# Fitting a nanobody to a cupin domain

How can a binder grip a surface that mixes oily patches with charged and polar groups? It has to cover the nonpolar parts without leaving buried charges unpaired. That is the problem posed by this site, formed from strands and loops of a cupin domain-containing protein from an unclassified Sporosarcina. All structures and outcomes here come from computation, not from experiment.

Target: MEKKSLLDYQEFDEKRFTKKNIYTKADSVAFVLNFFPGQEMPAHKHPGMNLTALAIQGNGVFTIDDQETTIMKDELIHCNGNLMIAFKNTSSEKTSIYVILNKADE

Starting nanobody: QVQLVESGGGLVQAGGSLRLSCAASGRTFSINDMGWFRQAPGKEREFVAAINLIGGNTYYADSVKGRFTISRDNAKNTVYLQMNSLKPEDTAVYYCAARMTGSDDFNELLFDYWGQGTQVTVSS

Folding the sequences together gives this model.
């Protein structure tokens, strides 16, 4: 059994967003993404994966295959990793997103 | 978004050499690491080599150390994999991969962008 505090993974950088890895396994990874206001994660995808993202602090906008959706603290997005995903902290506050990626069943 | 295009694959005899290239285009300023993975038939995709685009540090899987060299041309947003002393065991599809943040962990799930792959076949 491992117990970890998400607060330990909320590390921010003035130059660009950060990704702090919590665990890495053959078929699953978990990490925290951290954004000062205005920082962004460019569009990319994770083919063959399912993505779960939870805002643990702050808010911002995901763009998923050209559809924008706002995420607020304690809101969760679950989507197919074959979709293009980007994120931007459009707020004036620090934002942290907890993410799990799992290999999808066929 | 970033696109990765591999080239340089082919058929080569054991003991020979090949040089793979991977050209990155798009928002290339967002890339921290680039590298190579390979997948042989019936096997899991495995890490081969990576280079940190900021500091230039290189990393290699034990199975290729001393035989393969990764390098980059910053002006062309291109990385190269020089593969020497090739063995039949090196036969695989080689994938270029890139990620937006650096790490000492080369799990494939930590990479954000992938090429389509280029076949390398090493005959005896």
């Amino acid at each position: 059994m491992e117990k970890k505090s998400l607060l330990d993974y909320q590390e921010f950088d003035e130059k660009r967003f950060t990704k702090k890895n919590i665990y890495t396994k053959a078929d699953s990874v978990a990490f925290v993404l951290n954004f000062f206001p205005g920082q962004e994660m460019p569009a990319h995808k994770h083919p063959g994966m399912n993505l779960t993202a939870l805002a643990i602090q702050g808010n911002g906008v995901f763009t998923i295959d050209d559809q924008e959706t706002t995420i607020m603290k304690d809101e969760l997005i679950h989507c197919n990793g074959n979709l293009m995903i980007a994120f931007k902290n459009t707020s004036s506050e620090k934002t942290s997103i907890y993410v799990i990626l799992n290999k999808a069943d066929e | 978004q970033v696109q990765l295009v591999e080239s340089g694959g082919g058929l080569v005899q054991a003991g020979g050499s090949l040089r793979l290239s991977c050209a990155a285009s798009g928002r290339t300023f967002s890339i921290n690491d680039m590298g190579w993975f390979r997948q042989a038939p019936g096997k899991e995709r495995e890490f081969v080599a990576a280079i940190n685009l900021i500091g230039g540090n290189t990393y290699y899987a034990d199975s290729v150390k001393g035989r393969f060299t990764i390098s980059r041309d910053n002006a062309k947003n291109t990385v190269y994999l020089q593969m020497n002393s090739l063995k039949p065991e090196d036969t695989a599809v080689y994938y270029c991969a890139a990620r937006m943040t650096g790490s000492d962990d080369f799990n494939e799930l930590l990479f954000d962008y992938w090429g389509q792959g280029t076949q390398v076949t090493v005959s005896s």

Numbering is sequential along each chain, not by an antibody scheme. Mutations are all in the binder, and each mutant is made from and compared with the best design so far, initially the starting nanobody.

## S103G + L109F + F111D

What happens when CDR3 takes on a glycine, a new ring and an acid? The mutant is predicted to be very harmful. Binder Leu109 starts against target Asp27, Ser28, Val29 and Met49, while the other two positions only graze the target. Afterward no reliable binding arrangement emerges, and blame cannot be divided.

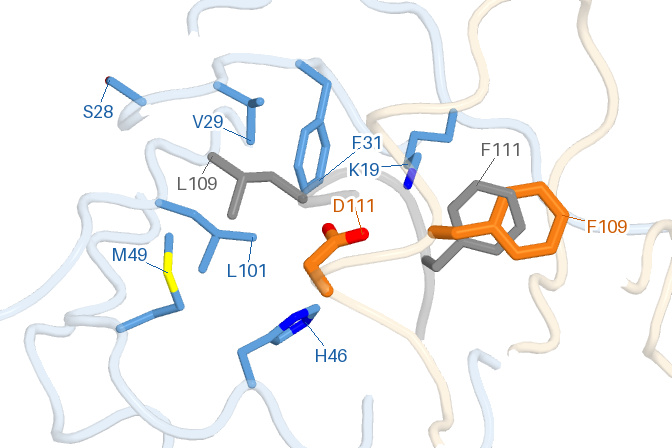
L109F and F111D overlaid on the earlier pose near target Val29, His46 and Met49, with old side chains gray, new ones orange and target residues blue. The close-ups each come from a single predicted structure, whose polar contacts are dashed; the discussion ignores those that don't recur across predictions.

## M100L + T101F + D112Y

How does CDR3 fare with a leucine and two more aromatics? The change is computed to be strongly unfavorable. Binder Met100 and Thr101 normally share target Phe17, and Asp112 rests on target His44. The mutant cannot be placed with confidence, perhaps because the rings need too much room.

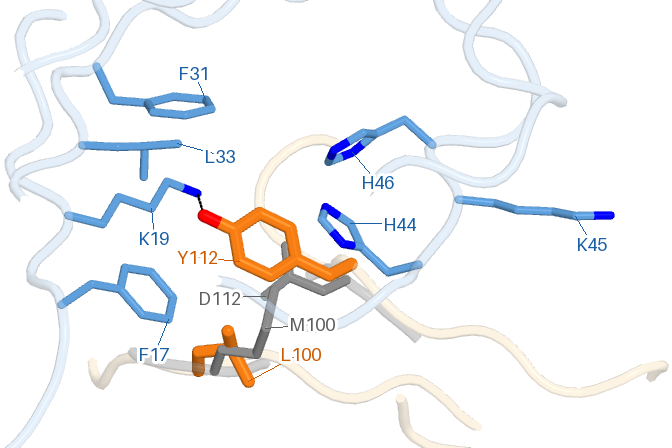
M100L and D112Y near target Phe17, Lys19 and His44.

## S103N + L110Y + D112M

What about three larger side chains in CDR3? They are predicted to be very harmful, leaving the docking uncertain. Binder Leu110 lies against target Asn21 and Val29, where tyrosine may fit poorly, and methionine removes the acid beside target His44.

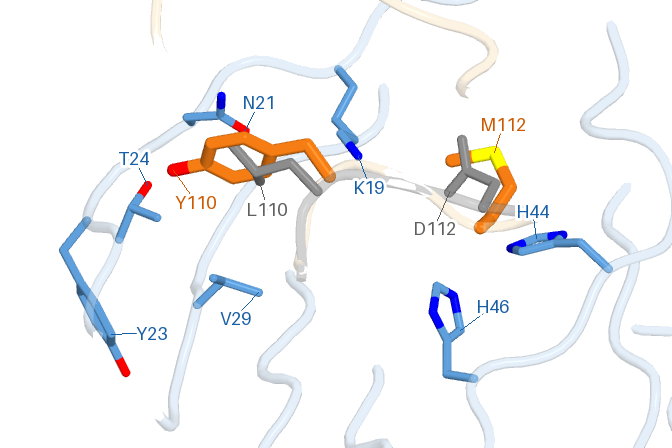
L110Y and D112M overlaid on the earlier pose near target Asn21, Val29 and His44.

## F29S + M100L + T101V

What if CDR1 sheds a ring while CDR3 gains branched, nonpolar residues? This is predicted to be helpful and becomes the best design so far. Binder Leu100 keeps the backbone hydrogen bond to target Arg16 and the packing on Phe17 and Pro42, but lets go of Met41 and His44. Binder Val101 still meets target Phe17 and Lys19, while Ser29 loses a faint touch on target Arg16. Swapping threonine's hydroxyl for a methyl may suit the Phe17 ring, though no mutation is isolated.

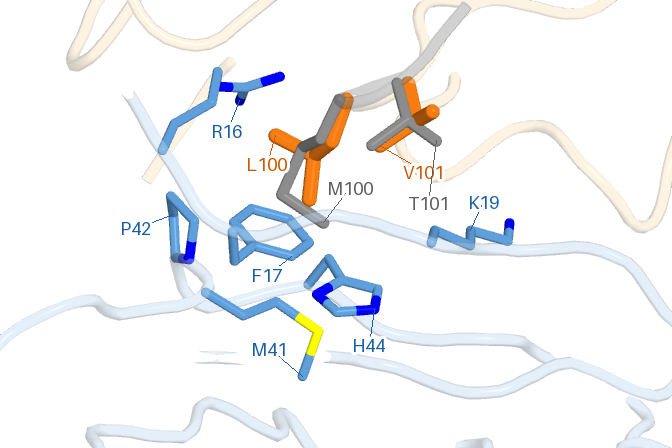
M100L and T101V near target Arg16, Phe17, Lys19 and Pro42.

## N107S + L109F + L110I

Can CDR3 trade an asparagine and both neighboring leucines? Doing so is computed to be highly unfavorable, with no dependable complex. Binder Asn107 ordinarily hydrogen-bonds to the backbone of target Lys25, which a shorter serine might not reach. Both residues covering target Val29 also change shape.

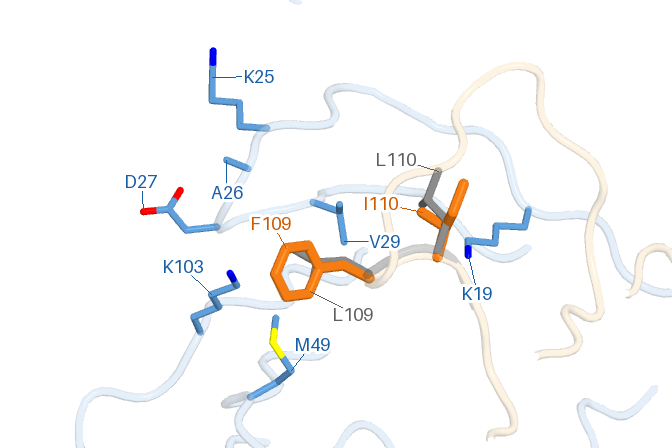
L109F and L110I overlaid on the earlier pose near target Asp27, Val29 and Met49.

## L100I + N107S + D112G

What comes of one isomer swap and two shortened residues? The prediction is very harmful, and the binder's position is unresolved. Isoleucine branches closer to the backbone that bonds to target Arg16, serine alters the link to target Lys25, and glycine leaves no side chain for target His44. Any could contribute.

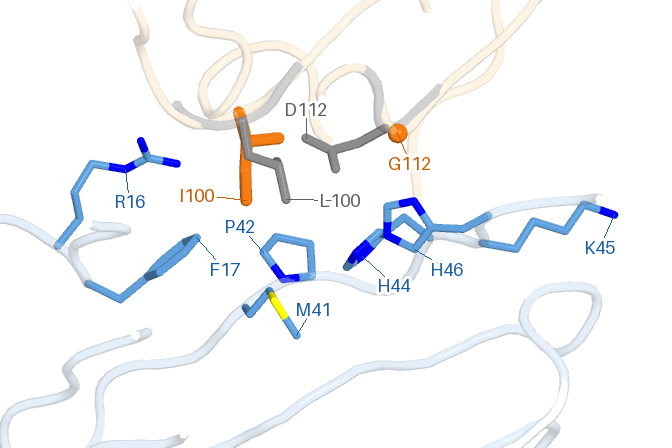
L100I and D112G overlaid on the earlier pose near target Arg16, Phe17 and His44.

## V101I + N107Y + L109Y + D112S

How do two tyrosines, an isoleucine and a serine suit CDR3? Together they are computed to be strongly unfavorable. The original residues touch target Phe17, Thr24, Val29 and His44, so much of the interface is disturbed at once, and no credible pose remains.

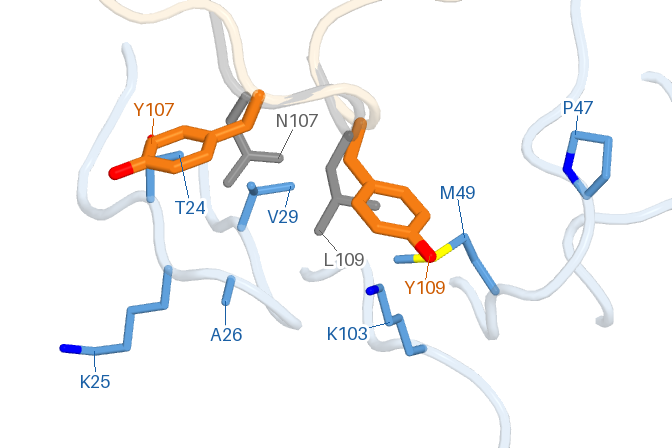
L109Y and N107Y overlaid on the earlier pose near target Thr24, Lys25 and Val29.

## L100F + L110Y + F111T + Y113N

What if the aromatic rings of CDR3 change places? The move is predicted to be very harmful and yields no trustworthy placement. Rings replace the leucines on target Phe17 and Val29. The binder also gives up Tyr113, which lies on target His44 and hydrogen-bonds to the Ala43 backbone.

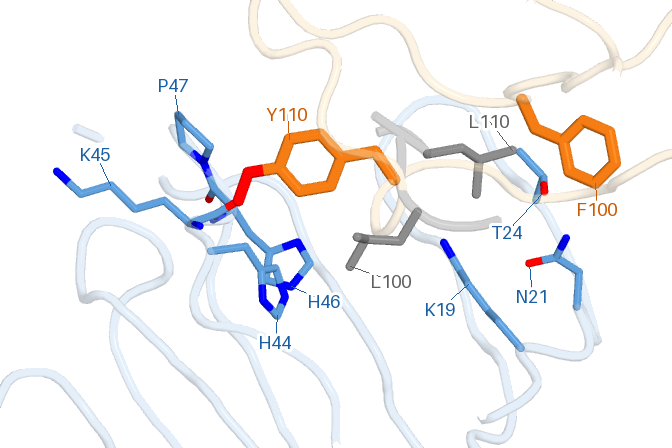
L110Y and L100F near target Lys19, Asn21 and His44.

## L100I + V101Q + E108D

How do isoleucine, glutamine and a shorter acid compare? They are computed to be highly unfavorable, and the docking becomes doubtful. Glutamine brings a polar amide to the position beside target Phe17, while aspartate may fall short of binder Glu108's salt bridge with target Lys103.

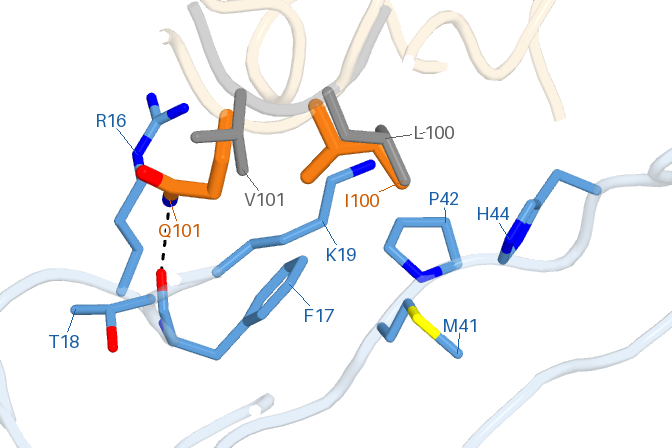
L100I and V101Q near target Arg16, Phe17 and Lys19.

## L100E + L110F + D112W

What follows from moving an acid and adding two aromatics? A very harmful outcome is predicted, without a settled pose. Glutamate puts a charge where leucine covers target Phe17 and Pro42, which is probably costly. The rings may also crowd target Val29 and His44.

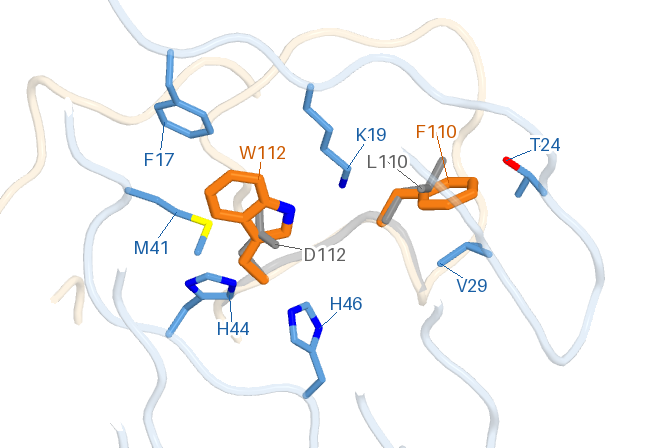
L110F and D112W overlaid on the earlier pose near target Lys19, Val29 and His44.

## R27Y + L100F + L110F

How do three aromatics across CDR1 and CDR3 perform? The mutant is computed to be strongly unfavorable and has no convincing orientation. Tyrosine cannot reproduce binder Arg27's salt bridge with target Glu40, and flat rings may fit less well than the leucines on target Phe17 and Val29.

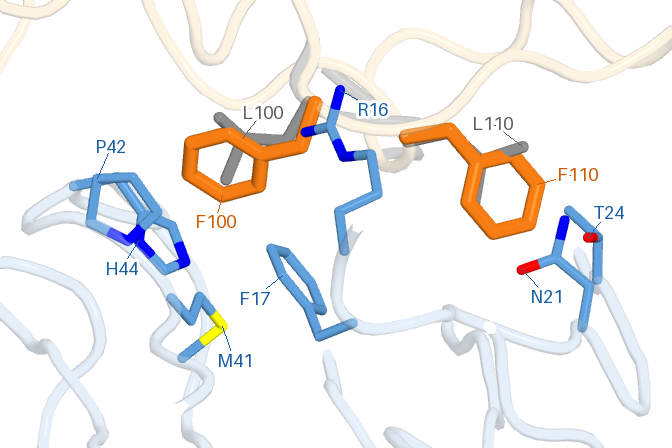
L100F and L110F near target Phe17, Thr24 and Pro42.

## N32S + R99I + D112E

What if a serine enters CDR1 while CDR3 loses an arginine and lengthens an acid? The set is computed to be favorable and is carried forward. Where Asp112 only rested on target His44, Glu112 also packs against Met41 and forms a salt bridge with Lys19, plausibly through its extra reach. Binder Ile99 brushes that lysine, and removing arginine may ease repulsion; binder Ser32 makes no lasting contact.

Nearby, binder Leu100 picks up target Met41, and Leu110 gains packing on target Asn21 and a backbone hydrogen bond to Lys19. The credit belongs to the set.

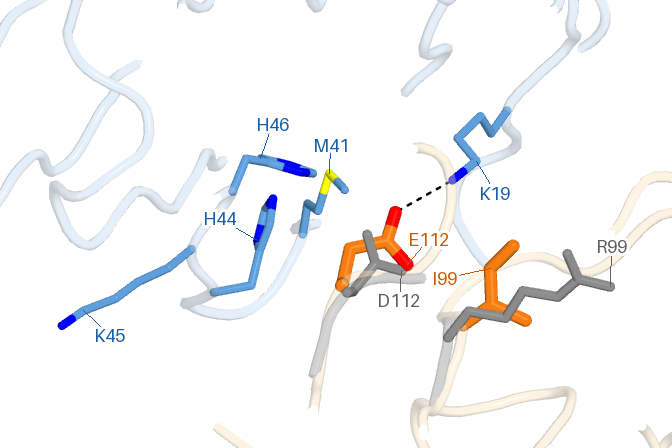
D112E and R99I near target Lys19, Met41 and His44.

## S103Y + L109M + E112D

What happens if the acid shortens again, alongside a tyrosine and a methionine? This is predicted to be very harmful, with no reliable docking. Aspartate may lose the bridge to target Lys19, but earlier designs dock with Asp112. That suggests a part for the bulk added near target Asn21 or the flexible methionine at target Val29.

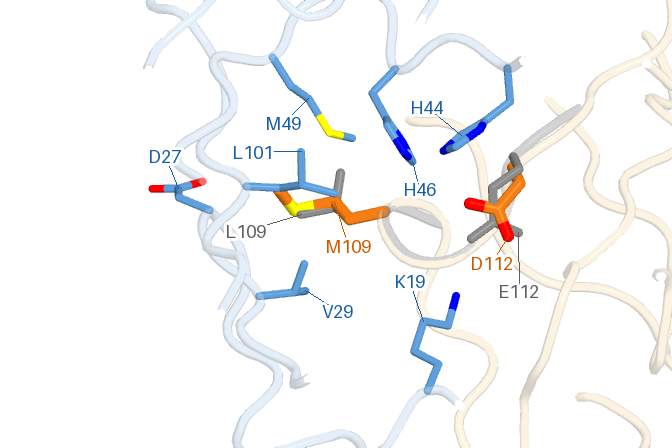
L109M and E112D near target Lys19, Val29 and His44.

## S30I + N107H + L109F + E112G

How does the binder take three bulkier residues and a glycine? The result is computed to be highly unfavorable, and its pose is indeterminate. Glycine cannot pair with target Lys19. The residues that hydrogen-bond to target Arg16 and Lys25, binder Ser30 and Asn107, change too.

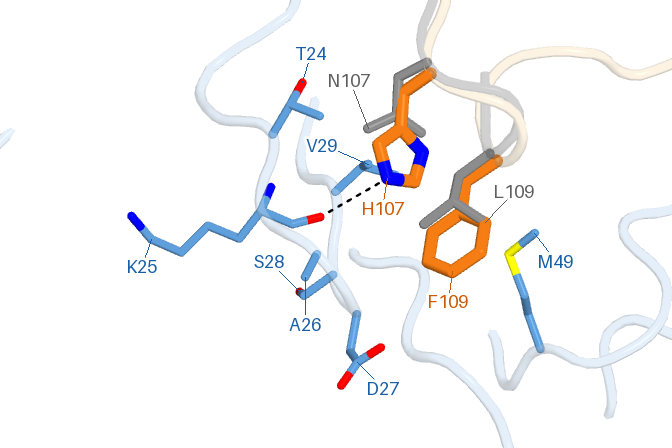
L109F and N107H near target Thr24, Lys25 and Val29.

## S30R + I99L + N107G + L109V

What about an arginine in CDR1 and a trimmed CDR3? The combination is predicted to be very harmful, leaving no firm placement. Binder Arg30 might repel target Arg16, while glycine and valine offer less surface to target Thr24 and Val29.

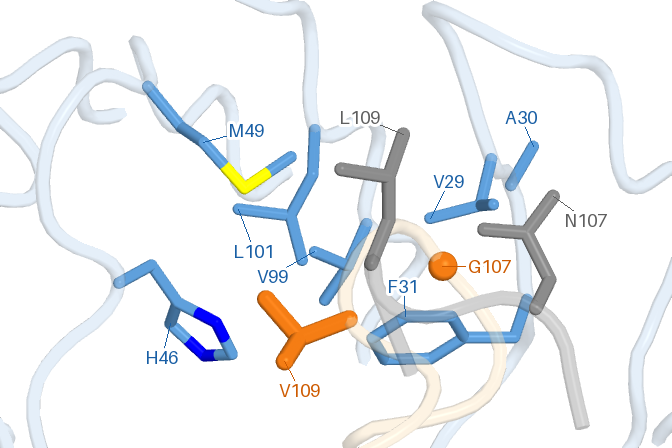
L109V and N107G overlaid on the earlier pose near target Val29, Phe31 and Met49.

## R27K + S32D + L109F

What do a lysine and an aspartate in CDR1 do alongside Phe109? They make a mutant that is computed to be unfavorable, though it still docks. Binder Phe109 keeps all of leucine's partners, so this ring can be accommodated. Binder Asp32 gains a salt bridge with target Arg16, and Gln1 touches target Ala43. However, binder Lys27 loses arginine's hold on target Glu40 and Pro42, and the bridge from Glu108 to target Lys103 disappears. These losses may outweigh the gains.

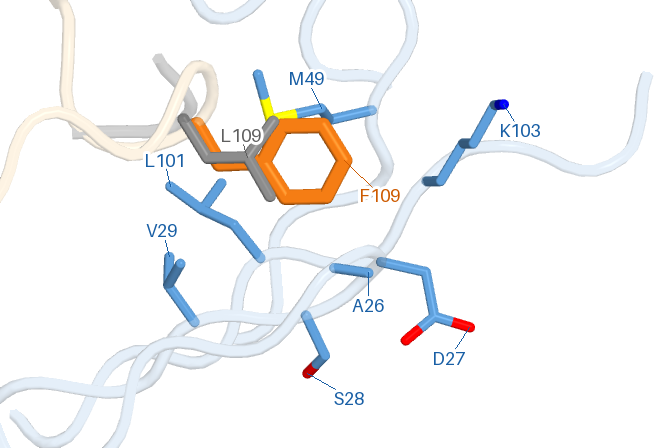
L109F near target Asp27, Val29, Met49 and Lys103.

## I31L + G55S + N57S + F111Y

What do modest swaps across all three CDRs achieve? They are predicted to be helpful and are kept. None of the four new residues steadily contacts the target, and position 111 loses its light touch on target His46. Their contacts do not explain the gain; an effect on loop shape is possible.

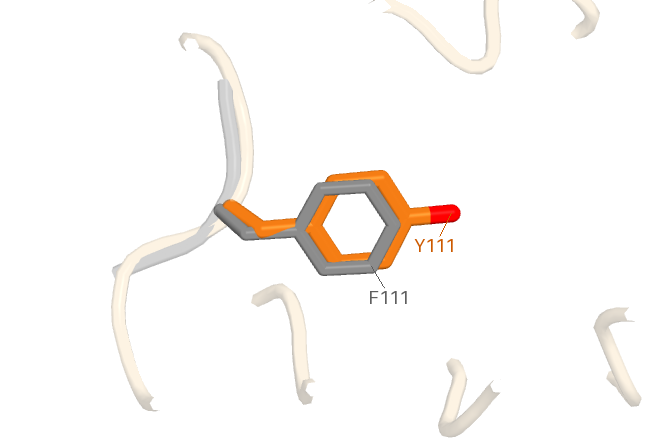
F111Y, with no target residue close enough to be drawn.

## What does this target want from a binder?

The best design overall combines F29S + M100L + T101V, N32S + R99I + D112E and I31L + G55S + N57S + F111Y. It is computed to be far more favorable than the start, with moderate confidence in its interface.

Final nanobody: QVQLVESGGGLVQAGGSLRLSCAASGRTSSLSDMGWFRQAPGKEREFVAAINLISGSTYYADSVKGRFTISRDNAKNTVYLQMNSLKPEDTAVYYCAAILVGSDDFNELLYEYWGQGTQVTVSS

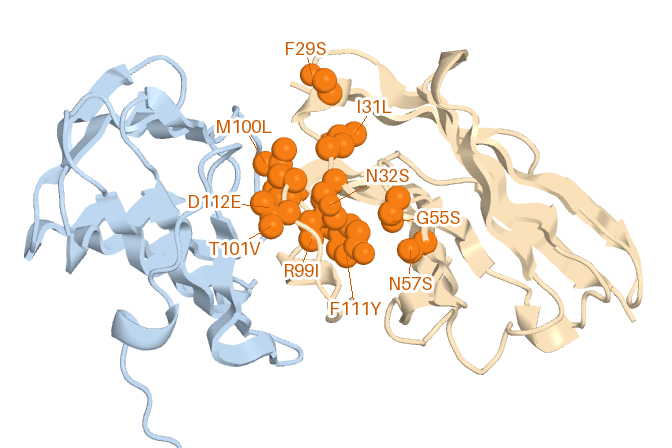
The whole final complex, with the target pale blue, the binder pale orange and side chains that differ from the start as orange spheres.

The predictions favor an interface carried mainly by CDR3, with medium-sized aliphatic side chains: binder Leu100 and Val101 on target Phe17, and Leu109 and Leu110 over target Val29. Around them they favor long charged residues, with binder Arg27 reaching target Glu40 and Glu112 reaching target Lys19.

Polar groups complete the modelled fit. Binder Ser30 hydrogen-bonds through backbone to target Arg16, while Ser103, Asp105 and Asn107 bond to target Asn21, Thr24 and the Lys25 backbone, respectively. Binder Tyr113 covers target His44 and bonds to the Ala43 backbone.

The predictions discourage aromatics at binder positions 100, 101 and 110, polar replacements beside target Phe17, and giving up Arg27, Asn107 or the acid at 112. Because every mutant carries several mutations, these warnings describe patterns rather than the effects of single residues.